Target, a glyoxalase/fosfomycin resistance/dioxygenase domain-containing protein from Micavibrio aeruginosavorus: MGSFYPILVSEKLIDTVNFYEDFFGFVPAIEKDGYVMLKGHDNPDLKIAIFDAKHECVSERVPPVQGLIISLEVADAKAAYDRLYMEGLELYKEYGHDIHGKPHFVVYDPNRVLVNVHEKTLVPDCLPF

Starting binder, a 63-residue minibinder: GFSPEQRRLIREAIDIARSVLGLDEDEDEDEFPEGVTVVNFSPDRASAVTATPNGVWIARDDQ

This is the structural model for those sequences.
Amino acid sequence: MGSFYPILVSEKLIDTVNFYEDFFGFVPAIEKDGYVMLKGHDNPDLKIAIFDAKHECVSERVPPVQGLIISLEVADAKAAYDRLYMEGLELYKEYGHDIHGKPHFVVYDPNRVLVNVHEKTLVPDCLPF
Amino acid sequence: GFSPEQRRLIREAIDIARSVLGLDEDEDEDEFPEGVTVVNFSPDRASAVTATPNGVWIARDDQ
């Protein structure tokens, strides 16, 4: 039995927790000094662990995160975009459509991780073709 | 080799990366950026795909 999740090293632990909790339905599952594990409120298989950059278990040589994209599904990408825009969050890519023509946008988290926010992939269940 | 399900997850990760980074569909497959990791939180399962000089790696909940 294993559990998959990304681990983020952050100089902005509290801001990062608030970001995923406030906008994407995550809740703290474990809270310790300098460490938070988030899980999806409605889907506990979705987990994100966040360490304070100064946590004793973090090597001082850990480089800034690069090349990480977190992709999150939402029911209504336009509504999510309008809310994040109104709250002044920094966008990497404005509301538009992905390569499959589905609504999406990309926002920075507090650590400048790219968060792709898109509507559910509507692959019709079991189309025979 | 990869299973059919793993190949689907890898394709989804590639499509996410291309959509996010603005890469054209017609570009050479070798132009997929090394060091990119896509964490895909789909309702059915969480997975990650990363591309390194050593190859493509996949992780998911049930492994």

The site centers on an exposed strand edge of the target. The binder's first strand pairs with it, backbone to backbone, at target G67, I69 and S71. The binder's helix lies against target I69, V106, N116 and the D98–H100 stretch, while its second and third strands cover target F4. All structures here are computed, and every change in binding reflects a prediction model's assessment of the interface, with nothing measured. The starting binder is the first template.

## Candidate 1

Following V39M+A46S+Q63V, the binder is predicted to bind much more weakly. In the template, V39 pairs with target I69 and S71 and rests against F4, P6 and I70, while A46 also meets F4. The variant has no reliable pose. A longer methionine may crowd this patch, and serine makes it more polar.

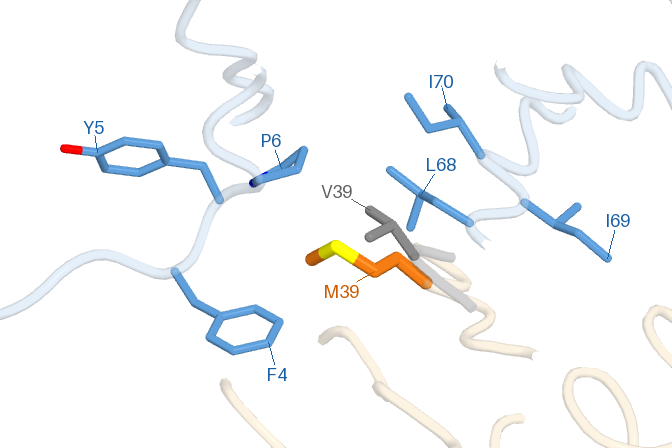
V39M near target F4, P6, I69 and I70, with the old side chain gray, the new one orange and target residues blue. Dashes in these pictures mark polar contacts in a single prediction; the description keeps to bonds found in a majority of the models.

## Candidate 2

The D15Y+N40H+A48M variant is a drop, with weaker predicted binding. Y15 trades a hydrogen bond to target H100 for one to D98 and reaches T121 and V123. H40 bonds to target H118, and M48 stays on F4. However, binder S19 loses its bond to the target I99 backbone, and V39 leaves I70. The larger side chains may gain contacts by disturbing the existing fit.

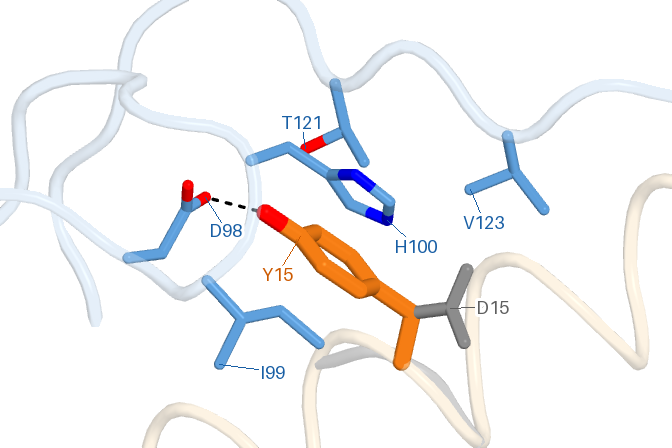
D15Y with target D98, I99, H100, T121 and V123.

## Candidate 3

Computed scoring of S42N+R60Y places it far below the template. Both original residues are peripheral, with S42 grazing target N43, L46 and E73, and R60 grazing F4. The variant cannot be placed with confidence, and such light contacts do not explain why.

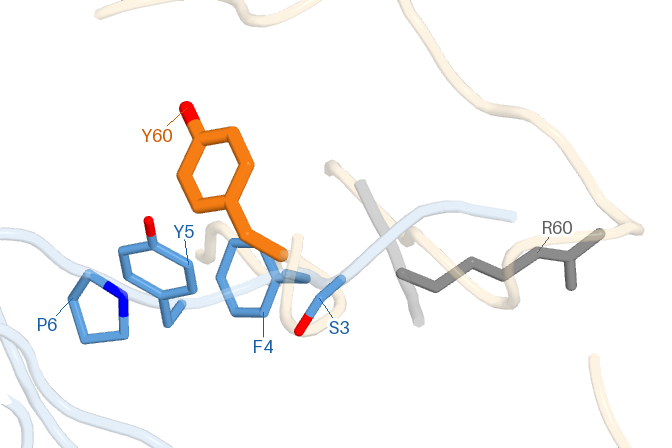
R60Y laid onto the template's pose, near target S3, F4, Y5 and P6.

## Candidate 4

Adding A46T+Q63V should make predicted binding much weaker, and no dependable pose emerges. Binder A46 sits against the ring of target F4, where a branched, polar threonine may fit poorly. Q63 has no stable contact, but Q63V also appears in candidate 1, so position 46 cannot take the blame alone.

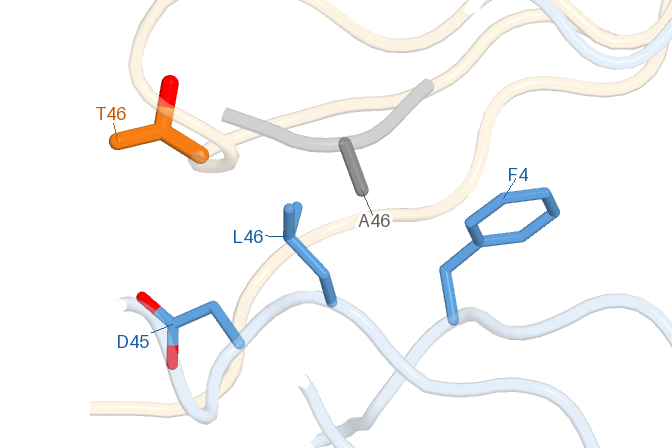
A46T laid onto the template's pose, beside target F4, D45 and L46.

## Candidate 5

Following I16S+S19A+E25D, the binder is expected to bind more weakly, and its pose is uncertain. Binder I16 lies against target S71, and S19 bonds to K93 and the I99 backbone. Serine at 16 removes hydrophobic bulk and alanine at 19 removes a hydroxyl, either of which could loosen the helix. E25 has no lasting contact to lose.

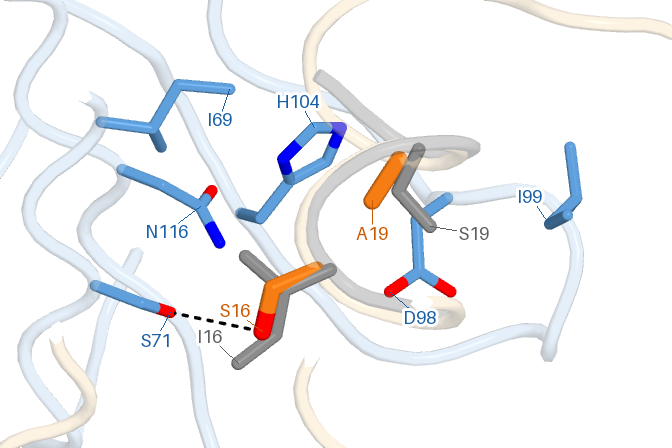
S19A and I16S with target S71, D98, I99 and N116.

## Candidate 6

The V39K+N40V variant is a drop, predicted to bind far worse and left without a credible pose. Lysine brings length and charge to the nonpolar patch of target F4, P6 and I70, whereas N40 only brushes S71. Together with candidate 1, this suggests that binder position 39 needs a compact hydrophobic residue.

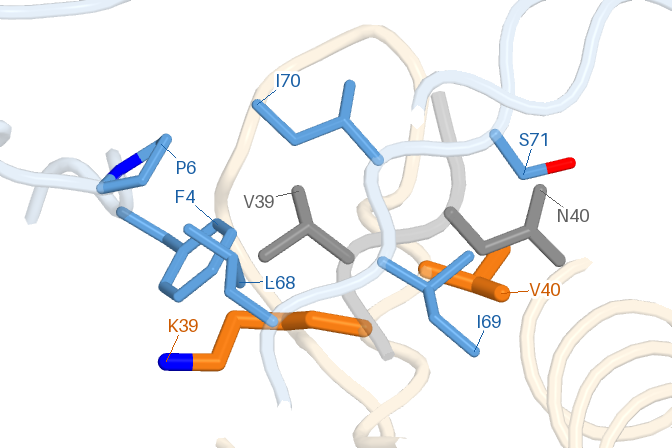
V39K and N40V laid onto the template's pose, near target F4, P6, I70 and S71.

## Candidate 7

Scoring of D15S+S19N+V36A predicts a place far below the template. Binder D15 and S19 both hydrogen-bond to the target's I99–H100 loop, while V36 only skims G67 and I69. The replacements at 15 and 19 remain polar but differ in reach, which may spoil those bonds, though no trustworthy pose is available to check.

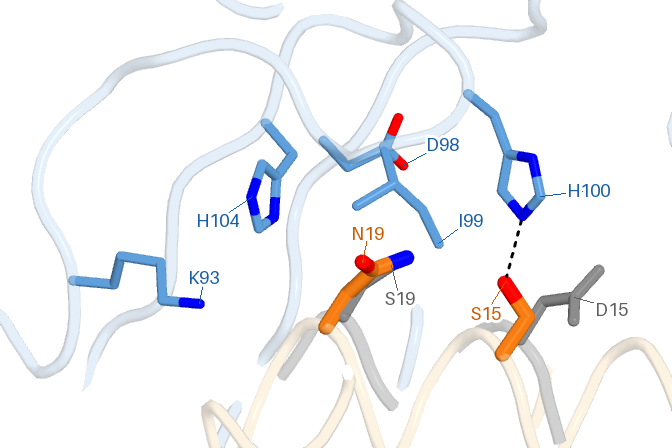
S19N and D15S with target K93, D98, I99, H100 and H104.

## Candidate 8

Adding L21T+V38F+A48L is expected to make binding much weaker. Binder V38 rests on target I69 and A48 on F4, while L21 lightly meets I69, Y92 and L114. The variant finds no convincing pose. Phenylalanine and leucine may overfill spaces suited to small side chains, and threonine makes position 21 less hydrophobic.

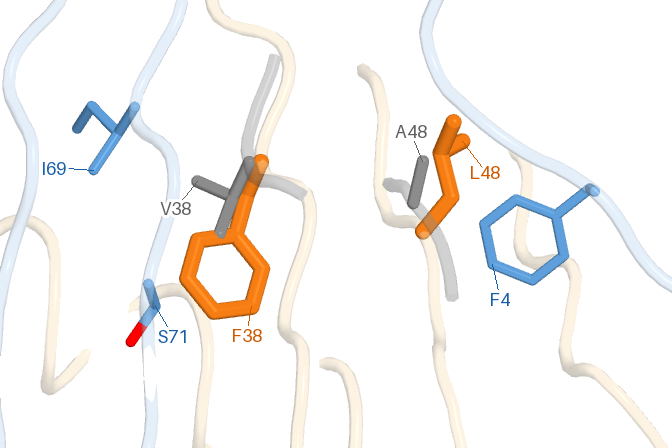
V38F and A48L with target F4, I69 and S71.

## Candidate 9

Following L9I+I14R+S42R, the binder is predicted to bind more strongly, and this becomes the template. Where S42 only grazed target E73, the long, positive R42 forms a salt bridge with it. That is the visible gain, although positions 9 and 14, which hold no target contact before or after, could contribute through the helix.

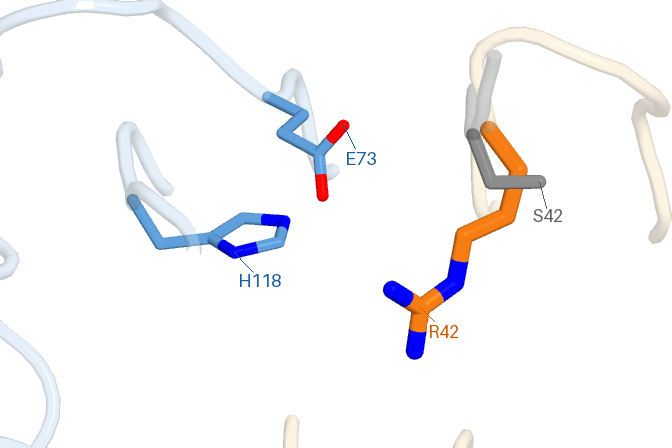
S42R with target E73 and H118.

## Candidate 10

The R42S+P43A variant brings no clear gain or loss in predicted binding, so the template stays. S42 gives up the salt bridge but hydrogen-bonds to target H118. A43 loses proline's backbone bond to target N43 and most of its contact with E73. The new bond may compensate, and the salt bridge appears dispensable in this setting.

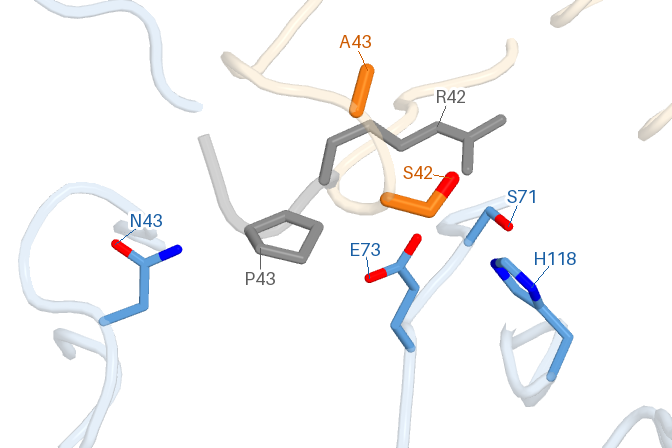
R42S and P43A with target N43, S71, E73 and H118.

## Candidate 11

Computed scoring of G35E+N40S+P43H puts it below the template. Binder H43 makes a backbone hydrogen bond to target E73 in place of the one to N43. Positions 35 and 40 remain marginal contacts. Binder R42 packs closer to E73, but V39 loses target I70, as in candidate 2, hinting at a less snug central strand.

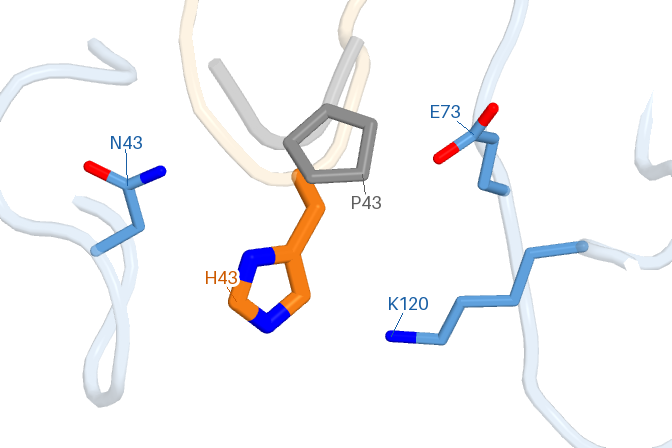
P43H with target N43, E73 and K120.

## Candidate 12

Adding V20D+T37Y+A59I should weaken modelled binding greatly, and no reliable pose remains. Binder V20 nestles among target I69, Y92, V106, L114 and N116, a mostly nonpolar pocket where burying aspartate is probably costly. The other mutations add bulk where T37 meets target L68 and A59 meets F4, so any of them could be responsible.

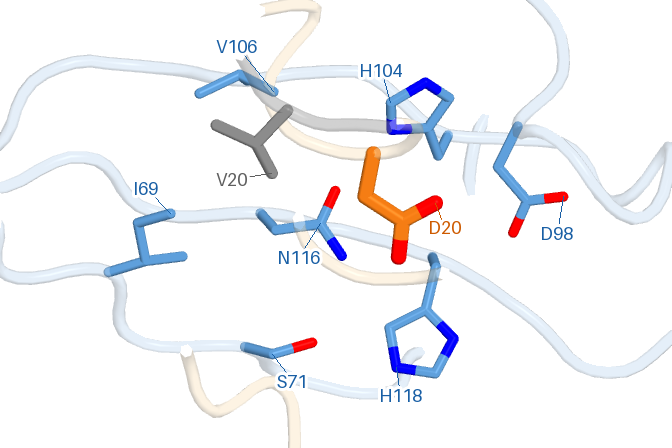
V20D laid onto the template's pose, near target I69, V106 and N116.

## Candidate 13

Following E31R+P43K+D61S, predicted binding is stronger, and these mutations join the template. Binder K43 keeps the backbone bond to target N43 and adds one to E73. Elsewhere, binder I16 gains target N116 and F41 gains F26. Position 31 stays off the interface, while D61S removes a negative charge near target D45. Better seating and less repulsion are both plausible.

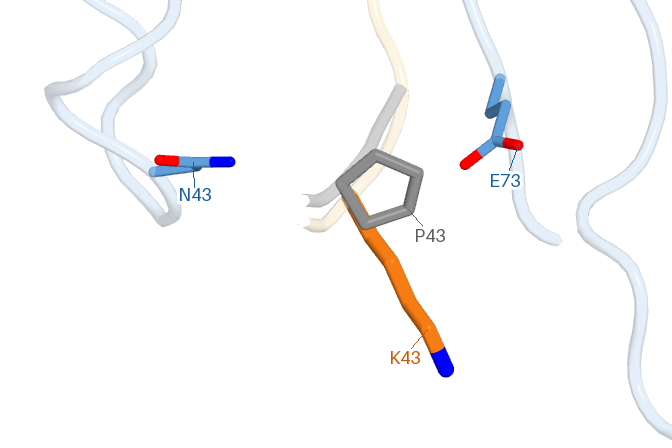
P43K with target N43 and E73.

## Candidate 14

The D44N+R45I+A48V variant is a drop, expected to bind worse. Binder N44 and I45 only skim the target around L46, and V48 still meets F4. Binder Q63 gains a backbone bond to target G2, but L21 loses I69, F41 loses F26, and K43 loses its bond to N43. Extra bulk at 48, shared with candidates 2 and 8, may shift the binder.

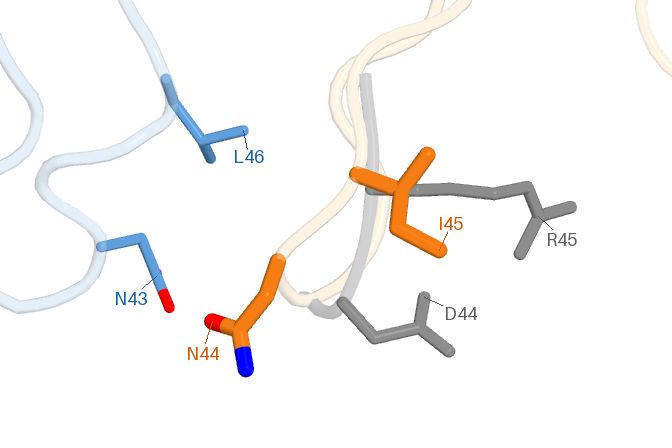
D44N and R45I with target N43 and L46.

## Candidate 15

Scoring of D15T+E25Q+V38F predicts a fall far below the template, with no dependable pose. Threonine removes the carboxylate from the residue bonded to target H100, and phenylalanine again replaces the small valine against I69. Binder E25 only brushes target I99. Positions 15 and 38 both recur from earlier losses, so their effects cannot be separated.

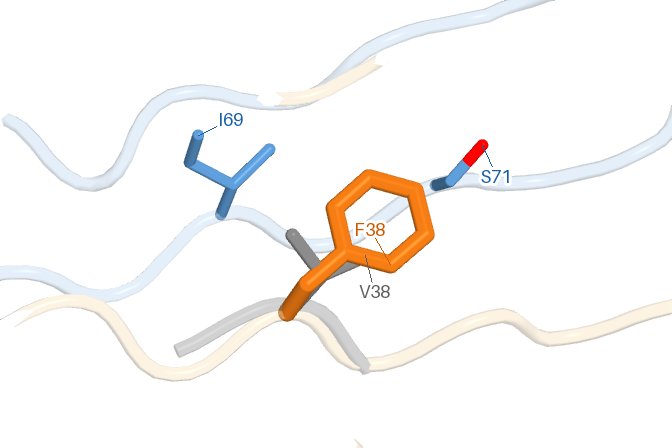
V38F with target I69 and S71.

## Candidate 16

Adding I16E+D44Y is expected to make binding much weaker, and the pose becomes uncertain. Binder I16 lies against target S71 and N116, while D44 merely grazes N43. As with serine in candidate 5, a polar residue seems a poor substitute for isoleucine, though the bulky tyrosine could also contribute.

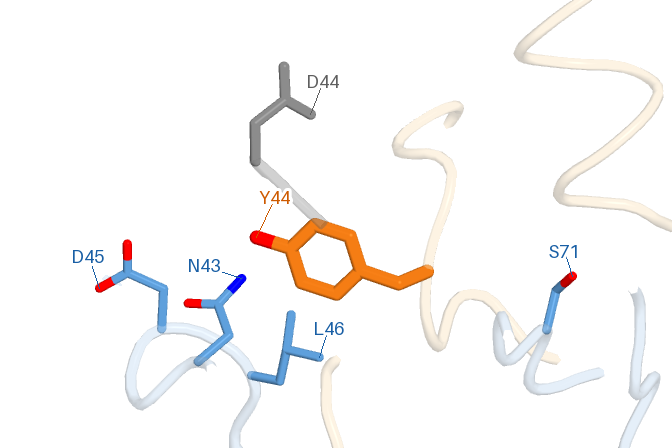
D44Y laid onto the template's pose, near target N43, D45, L46 and S71.

## Candidate 17

Following K43L+Q63S, the binder is predicted to bind more weakly. L43 keeps the backbone bond to target N43 and meets K120, but loses the bond to E73. The shorter S63 gives up glutamine's contact with target D45. These losses seem to outweigh the new packing, which includes binder S61 on target F4.

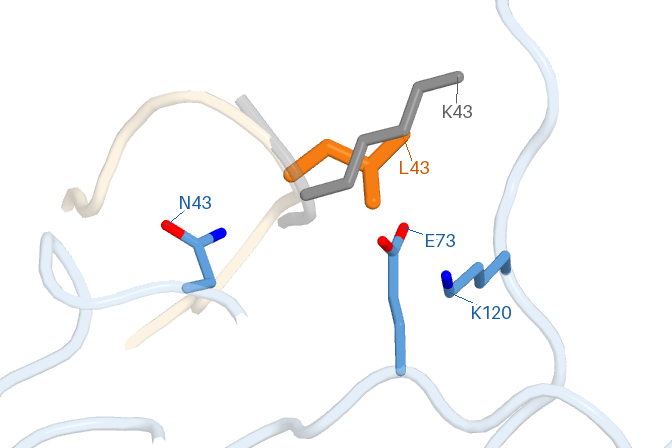
K43L with target N43, E73 and K120.

## Candidate 18

The D24P+E29P variant is a keeper, with better predicted binding, and becomes the template. Neither position has a steady target contact before or after, so contacts do not explain the gain. The prolines may stiffen the binder's acidic loop, and they also reduce its negative charge.

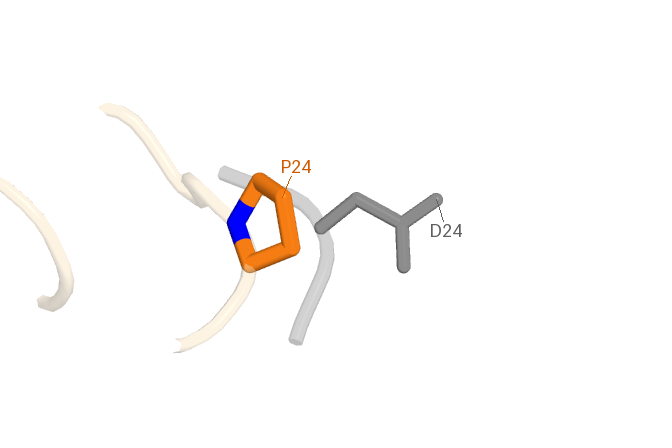
D24P, with no target residue close enough to be drawn.

## What the target wants

The best design is candidate 18, carrying L9I+I14R+D24P+E29P+E31R+S42R+P43K+D61S. Its modelled interface is confident, and its predicted binding is far better than at the start.

Final binder: GFSPEQRRIIREARDIARSVLGLPEDEDPDRFPEGVTVVNFRKDRASAVTATPNGVWIARSDQ

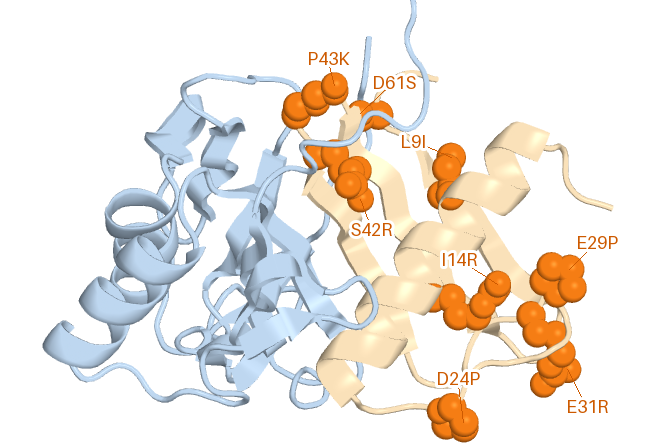
The final complex, with the target pale blue, the binder pale orange and side chains that differ from the start as orange spheres.

The predictions favor keeping binder T37, V39 and F41 paired with the target strand at G67, I69 and S71. Compact valines suit binder positions 38 and 39, while aromatic F41 sits among target P6, F26, L46, I48, I70 and L72. Alanines at binder 46, 48 and 59 leave room for target F4. On the helix, hydrophobic I16, V20 and L21 cover the surface around target I69 and N116, and polar D15 and S19 bond to the I99–H100 loop.

At the rim, the predictions favor binder R42 and K43 beside target E73, although serine at 42 with alanine at 43 does about as well as arginine with proline. They also favor prolines in the acidic loop. They disfavor charged or polar residues at binder 16, 20 and 39, and added bulk against target F4 or I69. Every candidate changes several positions at once, so these preferences are inferences from combinations.